# Antibody variants against a Bacillaceae HPr domain-containing protein

The target, an HPr domain-containing protein from Bacillaceae: MGTESVVLLPKRLSIGQINEFVNAAGSFESEILFFYQGIQINAKGLLSVNLFFLSHYSRNQNEPITLRIEGCDAQEAIKNLSLMLNGYLEQ

The starting antibody Fv: VH: QVQLQQWGAGLLKPSETLSLTCAVYGGSFSGYDYSWIRQPPGKGLEWIGEIIYTGIAGYNPSLKSRVTMSVDTSKNQFSLKVSSVTAADTAVYFCARITFNVSQPRVWGKGTTVTVSS VL: QSVLTQPPSASGTPGQRVSISCSGSSSNIGSFSVWWYQQLPGTAPKLLIFKNNKRPSGVPDRFSGSKSGTSASLAISGLRSEDEADYYCAADDVSLIRKVFGTGTKVTVL

The predicted pose of the binder on its target:
Amino acid sequence: MGTESVVLLPKRLSIGQINEFVNAAGSFESEILFFYQGIQINAKGLLSVNLFFLSHYSRNQNEPITLRIEGCDAQEAIKNLSLMLNGYLEQ
Amino acid sequence: QVQLQQWGAGLLKPSETLSLTCAVYGGSFSGYDYSWIRQPPGKGLEWIGEIIYTGIAGYNPSLKSRVTMSVDTSKNQFSLKVSSVTAADTAVYFCARITFNVSQPRVWGKGTTVTVSS
Amino acid sequence: QSVLTQPPSASGTPGQRVSISCSGSSSNIGSFSVWWYQQLPGTAPKLLIFKNNKRPSGVPDRFSGSKSGTSASLAISGLRSEDEADYYCAADDVSLIRKVFGTGTKVTVL
């Protein structure tokens, strides 16, 4: 079962927030991928996600990113992970 | 079935540069992460580094000053260079692919034995 | 320094149960799933257990994994001579931001 959502990527993420997200993504059975500017990133890969977000660190505004999730718990995963990313947005 | 084929020079002198290449067959190159792992004779596995298919890489801090990894997406290949080798770099070197739904290597190359003469 | 510590060896006779521990920390096993690899002599590592306790297709059910706190364990029940190999645990580590392998355990079938 697959699902996809566009979420806002915060203009700044701390290393702690990145690691928290990756740990949460790893708790789901589904495949979880980020798609950003033609780049596909395994959201469960601690190093890959950290390397990707380092290139994003200096952004001036929140940017859209696509989460694509496929598996038996995909609906629960998209809901939880989308809320988590939204909670990282600065006000 | 995705397969990894690896090659490179197996006998080096001290101070030379080790150069290894790994090619991906039977599947897509793009969208995945790739890794090099080595194993000295009679010893355990040592993670060397990981590279995203776009070319962004991270390395084991103990090796970082001497290691570079790169990709050639037109050839479905990724490569490892280790400069200024010594006898301590003698090992079997494995390439690996990290696939979806996993955070660790799943598909491994057969290994390349590298010997650095004393 | 090794981040994930395993006993260097373990042994048993055919039919026995052998357990291999993997001791880590909150930054690795405490936060992330544990993976196990089997390495037969002269070969590349092969995935044996993923996500703490799951077996890939083709891995016999006599191999099992578990995780508690910052430690993990691989158990081999009904030990067979073909199980003689090196076994490695693996995990991500948030403090080092890298992949770490265990020190390895050589299993000998007596």
């Amino acid at each position: 079962m697959g699902t996809e959502s566009v979420v806002l990527l915060p203009k700044r993420l701390s290393i702690g927030q990145i690691n928290e997200f990756v740990n949460a993504a790893g708790s789901f059975e589904s495949e979880i991928l980020f798609f950003y500017q033609g780049i596909q990133i395994n959201a469960k890969g601690l190093l890959s996600v950290n390397l990707f977000f380092l290139s994003h660190y200096s952004r001036n505004q929140n940017e859209p990113i696509t989460l694509r999730i496929e598996g038996c718990d995909a609906q629960e995963a998209i809901k939880n992970l989308s809320l988590m990313l939204n909670g990282y947005l600065e006000q | 079935q995705v397969q990894l084929q690896q090659w490179g020079a197996g006998l080096l002198k001290p101070s030379e540069t080790l150069s290894l290449t790994c090619a991906v067959y039977g599947g897509s190159f793009s969208g995945y992460d790739y890794s090099w792992i080595r194993q000295p004779p009679g010893k355990g596995l040592e993670w060397i580094g990981e590279i995203i298919y776009t070319g962004i890489a991270g390395y084991n801090p103990s090796l970082k000053s001497r290691v570079t990894m790169s990709v050639d997406t037109s050839k479905n290949q990724f490569s490892l260079k280790v400069s200024s080798v010594t006898a301590a770099d003698t090992a079997v070197y494995f390439c690996a692919r990290i696939t979806f739904n996993v955070s660790q290597p799943r598909v491994w190359g057969k290994g390349t034995t590298v010997t650095v003469s004393s | 320094q090794s981040v994930l510590t395993q006993p260097p060896s373990a042994s048993g006779t055919p039919g026995q149960r052998v357990s291999i521990s993997c001791s880590g920390s909150s930054s690795n096993i405490g936060s992330f799933s544990v993976w196990w690899y089997q390495q037969l002599p002269g070969t590349a590592p092969k995935l044996l257990i993923f996500k703490n306790n799951k077996r890939p297709s083709g891995v016999p059910d006599r191999f099992s994994g578990s995780k508690s706190g910052t430690s993990a364990s691989l158990a081999i029940s009904g030990l067979r001579s073909e199980d003689e190999a090196d076994y490695y645990c693996a995990a991500d580590d948030v403090s080092l931001i890298r992949k770490v392998f265990g020190t390895g355990t050589k299993v000998t079938v007596l």

The site combined target helices, carrying Asn19, Asn23, Leu46, Leu47 and Leu51, with strands bearing Glu31, Gln40 and Asn42, and loops bearing Glu29 and Lys44. Antibody residues are marked VH or VL, and numbering is sequential along each chain.

Every structure and effect described here came from a computer prediction, not a measurement. Each candidate was made from, and compared with, the best design so far, called the parent.

## CDR-L3 and CDR-H2

VL R98K was predicted to destabilize the complex, and the parent was kept. VL Arg98 in CDR-L3 had no consistent target contact, and the lysine candidate could not be placed reliably. The positive charge was conserved, and the contacts did not explain the loss.

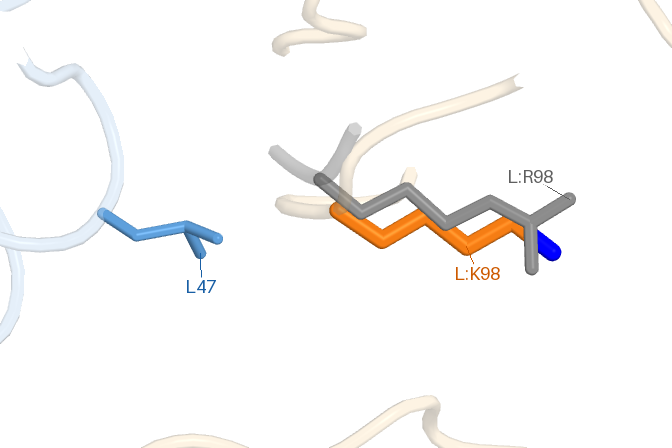
VL R98K near target Leu47, with the old side chain gray, the new one orange and the target blue. Each close-up shows one of several predicted models, with close polar atoms joined by dashes; the discussion ignores those that don't recur across predictions.

VH I56P was predicted to stabilize the complex greatly, and this candidate became the parent. VH Ile56 in CDR-H2 had rested against target Leu51, whereas proline also reached Ser55 and His56. Elsewhere, VL Ile97 gained packing against target Leu47. Proline restricts the backbone and may have settled the loop against the helix.

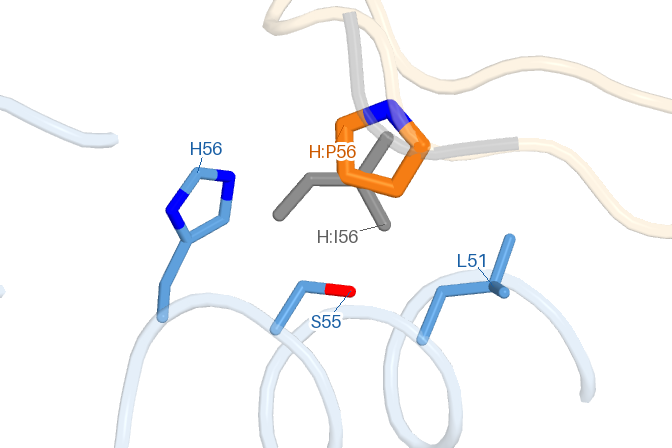
VH I56P beside target Leu51, Ser55 and His56.

## The VH loops along the strands and helix

The change VH F100S stabilized the predicted complex and was carried forward. In the parent, VH Phe100 in CDR-H3 only grazed target Glu31. Serine packed against that glutamate and hydrogen-bonded to it, while the backbones of VH Ser100 and VH Thr99 gained bonds to target Asn42. A hydroxyl probably suited this polar patch better than a poorly engaged ring.

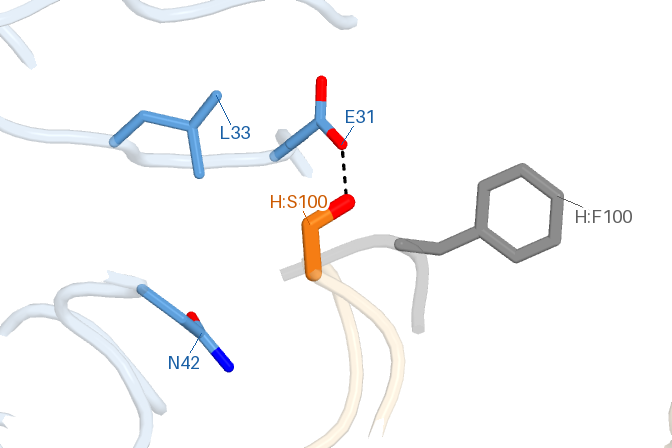
VH F100S with target Glu31, Leu33 and Asn42.

With VH A57E, the prediction was a less stable complex, so alanine stayed. Both side chains merely brushed target Leu51, but VH Ser100 lost its backbone bond to target Asn42. Placing an unpaired charge near a leucine may have been costly.

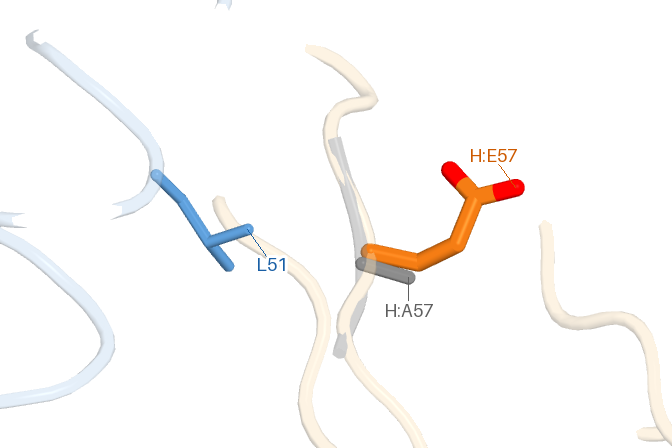
VH A57E next to target Leu51.

VH N101H was also predicted to destabilize the complex and was dropped. VH Asn101 had hydrogen-bonded to target Lys44 and the backbone of target Glu29. Histidine kept the packing against target Glu31 but made neither bond, suggesting that its ring could not reproduce the amide's donor and acceptor geometry.

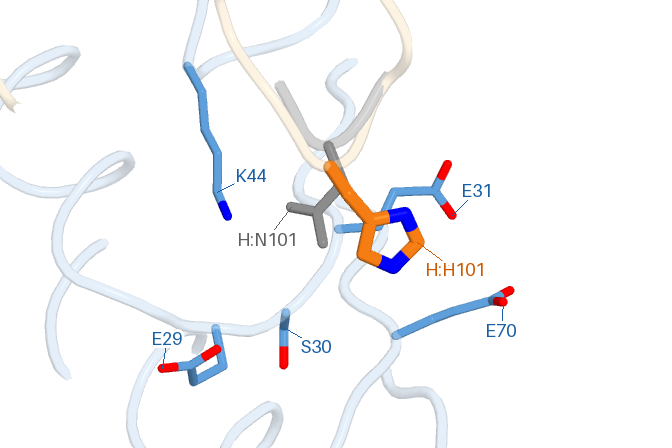
VH N101H among target Glu29, Ser30, Glu31 and Lys44.

For VH Y53D, the predicted destabilization was large. VH Tyr53 had hydrogen-bonded to the backbone of target Gln40, and no dependable arrangement emerged with aspartate. The shorter, charged side chain plausibly could not replace tyrosine at the strand, and tyrosine was retained.

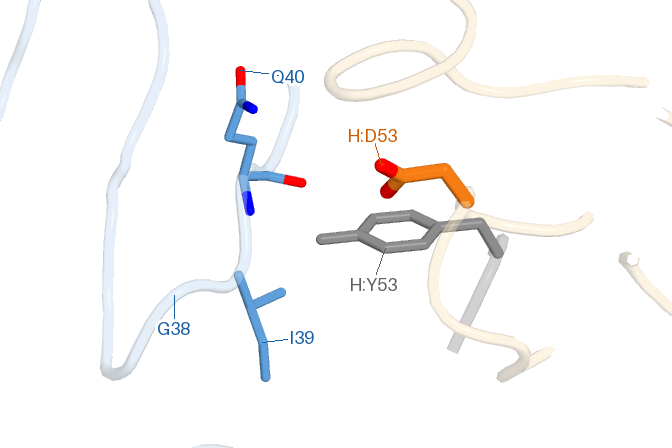
VH Y53D with target Gly38, Ile39 and Gln40.

VH S103Y strongly destabilized the modelled complex and was set aside. VH Ser103 had lightly touched target Lys44 and Gly45. Tyrosine packed against that lysine, but VH Thr99 lost its bond to target Asn42, and VH Asn101 lost its contacts with target Glu29 and Glu31. The bulky ring apparently gained its contact by displacing the surrounding loop.

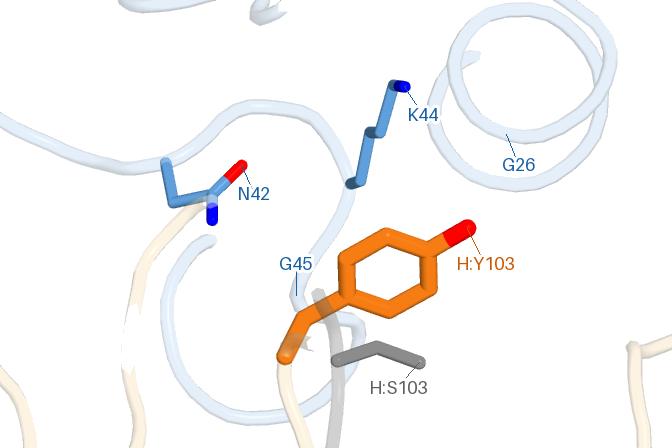
VH S103Y near target Gly26, Asn42, Lys44 and Gly45.

## Around target Leu47

VL I97E was predicted to destabilize the complex, leaving the parent in place. VL Ile97 had packed against target Leu47 and Asn50, whereas glutamate scarcely reached the leucine. Although VL Val94 gained contact with target Leu46, losses elsewhere included the salt bridge from VL Lys51 to target Glu29. A carboxylate was probably a poor match for this largely nonpolar surface.

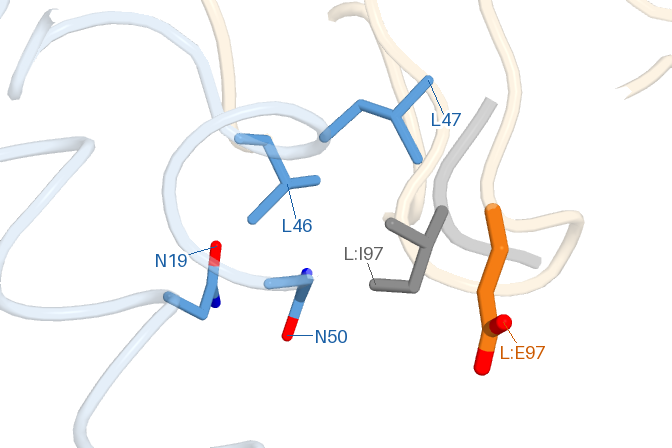
VL I97E with target Asn19, Leu46, Leu47 and Asn50.

VH E50R brought a large predicted destabilization and was not kept. VH Glu50 had lain against target Leu47 and, in the starting design, had also hydrogen-bonded to target Ser48. Arginine reversed the charge and added length. Either could have mattered, but the candidate's placement was too uncertain to tell.

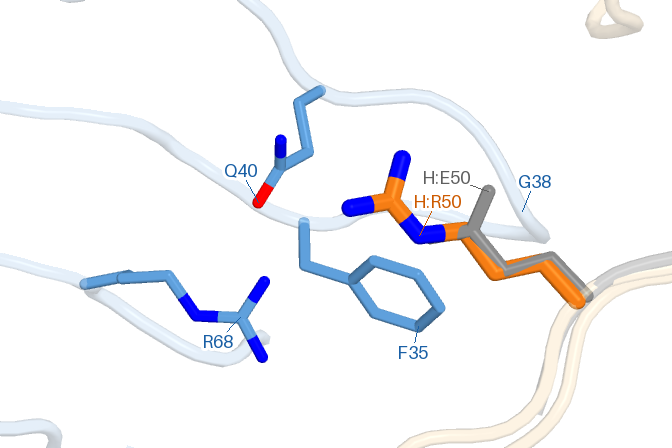
VH E50R, with the parent laid onto the new pose, near target Phe35, Gly38, Gln40 and Arg68.

## Polar patches facing CDR-H3 and CDR-L1

VH S100R left predicted stability about the same, so serine stayed. Arginine formed a salt bridge with target Glu31, packed against Glu31 and Leu33, and hydrogen-bonded to Gln40. However, serine's backbone bond to target Asn42 was gone, as was the packing of VH Asn101 against target Glu31. Gains and losses seemed to cancel, and the result suggested that a long polar residue could fit here.

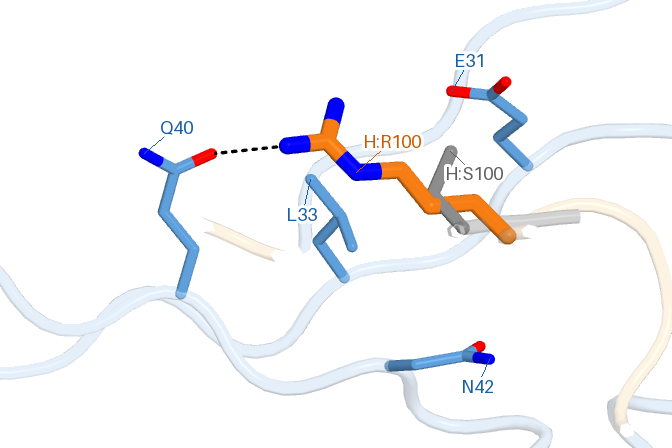
VH S100R beside target Glu31, Leu33, Gln40 and Asn42.

VL F32N was predicted to stabilize the complex and gave the next parent. VL Phe32 had leaned on target Asn23 and Leu46; asparagine instead hydrogen-bonded to target Asn19 and Asn23. VL Val94 and VL Ile97 also gained packing against target Ile15. Amide pairing and this new packing probably outweighed the losses in CDR-H3, which included the backbone bonds from VH Thr99 and VH Ser100 to target Asn42.

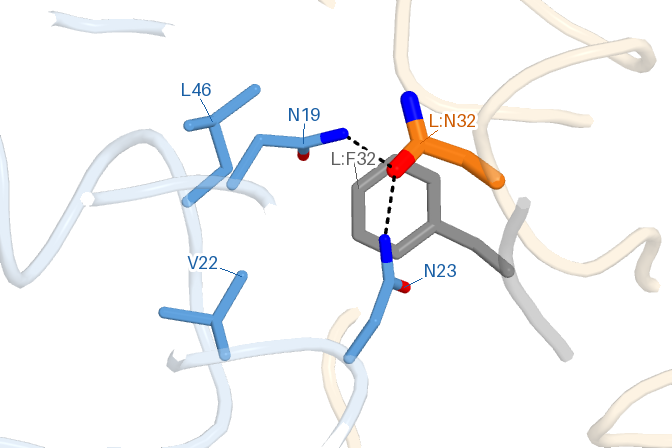
VL F32N with target Asn19, Val22, Asn23 and Leu46.

## CDR-H2 and the base of CDR-H3

VH E50K sharply destabilized the computed complex and was discarded. Where VH Glu50 had packed against target Leu47, lysine gave no trustworthy arrangement. Both positive replacements thus fared badly, suggesting that this position needed glutamate's charge, its shorter reach, or both.

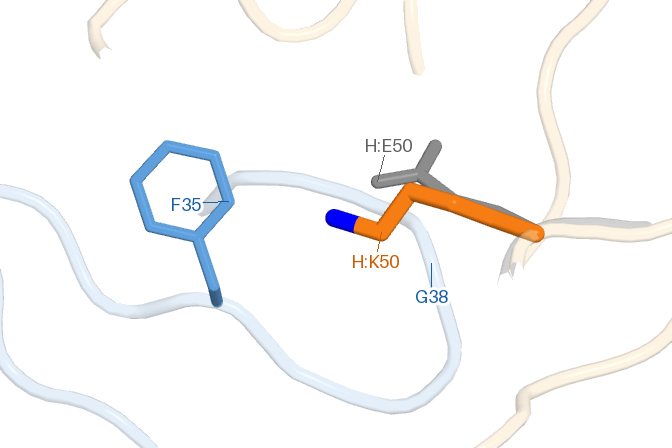
VH E50K, with the parent laid onto the new pose, near target Phe35 and Gly38.

The change VH T54I was predicted to destabilize the complex, so threonine remained. VH Thr54 had packed against target Ile39 and hydrogen-bonded to target His56. Isoleucine touched both but lacked a hydroxyl for the bond. That loss may have outweighed gains elsewhere, such as a bond from VH Ser103 to target Asn42.

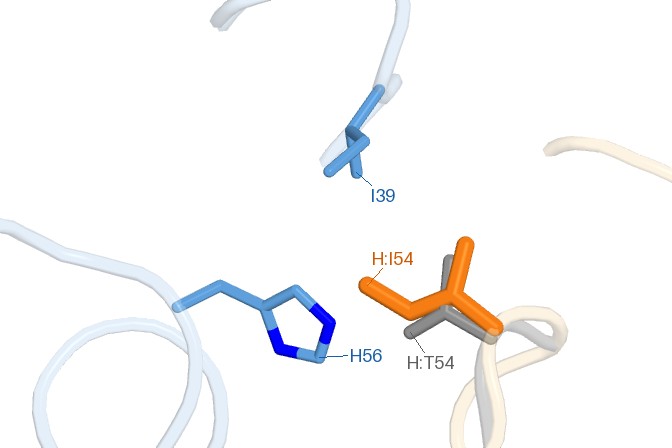
VH T54I with target Ile39 and His56.

VH T99G made little difference to predicted stability and was not adopted. VH Thr99 only skimmed target Asn42 in this parent, while glycine bonded to it through the backbone. The threonine side chain seemed to contribute little, or perhaps glycine's flexibility offset the new bond.

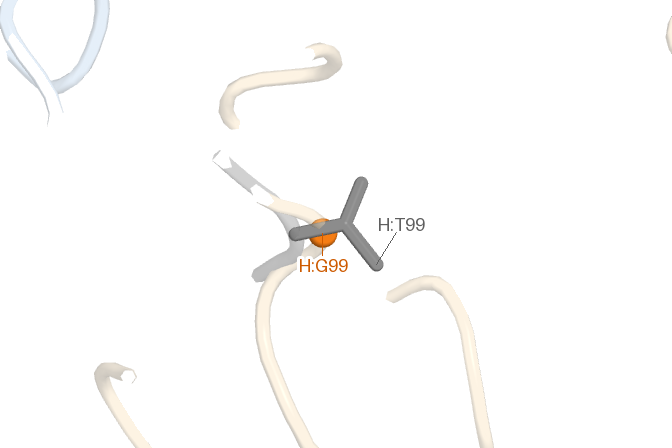
VH T99G, with no target residue close enough to be drawn.

## CDR-L3 near target Leu46

VL D92N was predicted to destabilize the complex severely, and the parent stood. VL Asp92 had packed against target Leu46, while asparagine made only glancing contact with target Lys44 and Leu46. Despite some gains in VH, VL Asn32 lost its bonds to target Asn19 and Asn23, and VL Val94 left target Ile15. Since aspartate and asparagine are similar in size, the charge may have helped organize the VL loops.

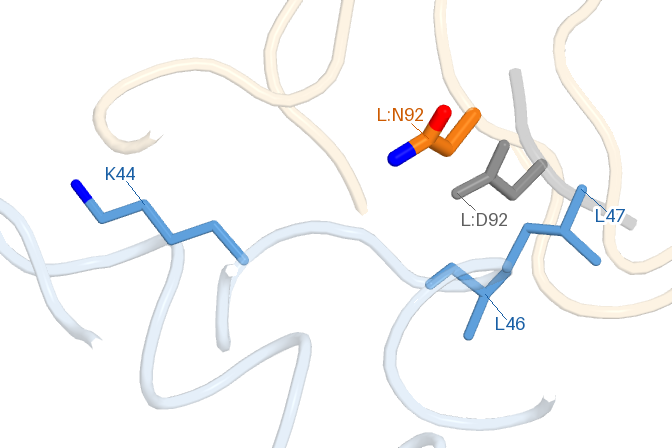
VL D92N near target Lys44, Leu46 and Leu47.

For VL D93I, the prediction was a much less stable complex, and aspartate was kept. VL Asp93 had hardly met target Leu46, and isoleucine made no lasting contact. VL Ile97 gained packing against target Leu47, but VL Asn32 lost its bonds to the target and VH Thr54 left target Ile39. The effect was probably indirect, acting through loop shape.

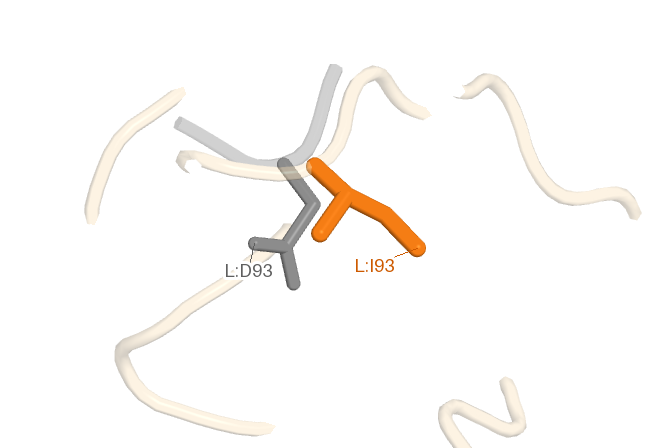
VL D93I, with no target residue near enough to be shown.

## The whole interface

The best design carried VH I56P, VH F100S and VL F32N. Its interface was confidently modelled, and its complex was predicted to be far more stable than the starting one.

Its sequence: VH: QVQLQQWGAGLLKPSETLSLTCAVYGGSFSGYDYSWIRQPPGKGLEWIGEIIYTGPAGYNPSLKSRVTMSVDTSKNQFSLKVSSVTAADTAVYFCARITSNVSQPRVWGKGTTVTVSS VL: QSVLTQPPSASGTPGQRVSISCSGSSSNIGSNSVWWYQQLPGTAPKLLIFKNNKRPSGVPDRFSGSKSGTSASLAISGLRSEDEADYYCAADDVSLIRKVFGTGTKVTVL

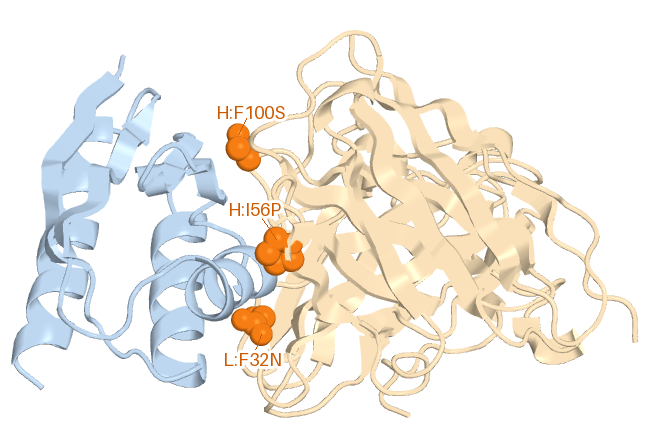
The final complex, with the target pale blue, the antibody pale orange and the side chains that differ from the start as orange spheres.

Along the target helices, the predictions favored proline at VH 56 against target Ser55 and His56, a hydroxyl at VH 54, and a nonpolar side chain at VL 97. At the polar patches they favored hydrogen-bonding groups: VL Asn32 for target Asn19 and Asn23, serine or arginine at VH 100 for target Glu31, VH Asn101 for target Glu29 and Lys44, and VH Tyr53 for the backbone of target Gln40.

They also favored keeping VH Glu50, VL Asp92, VL Asp93 and VL Arg98, although direct contacts there were modest or absent. They disfavored a positive charge at VH 50, a bulky ring at VH 103, and new acidic side chains at VH 53, VH 57 or VL 97.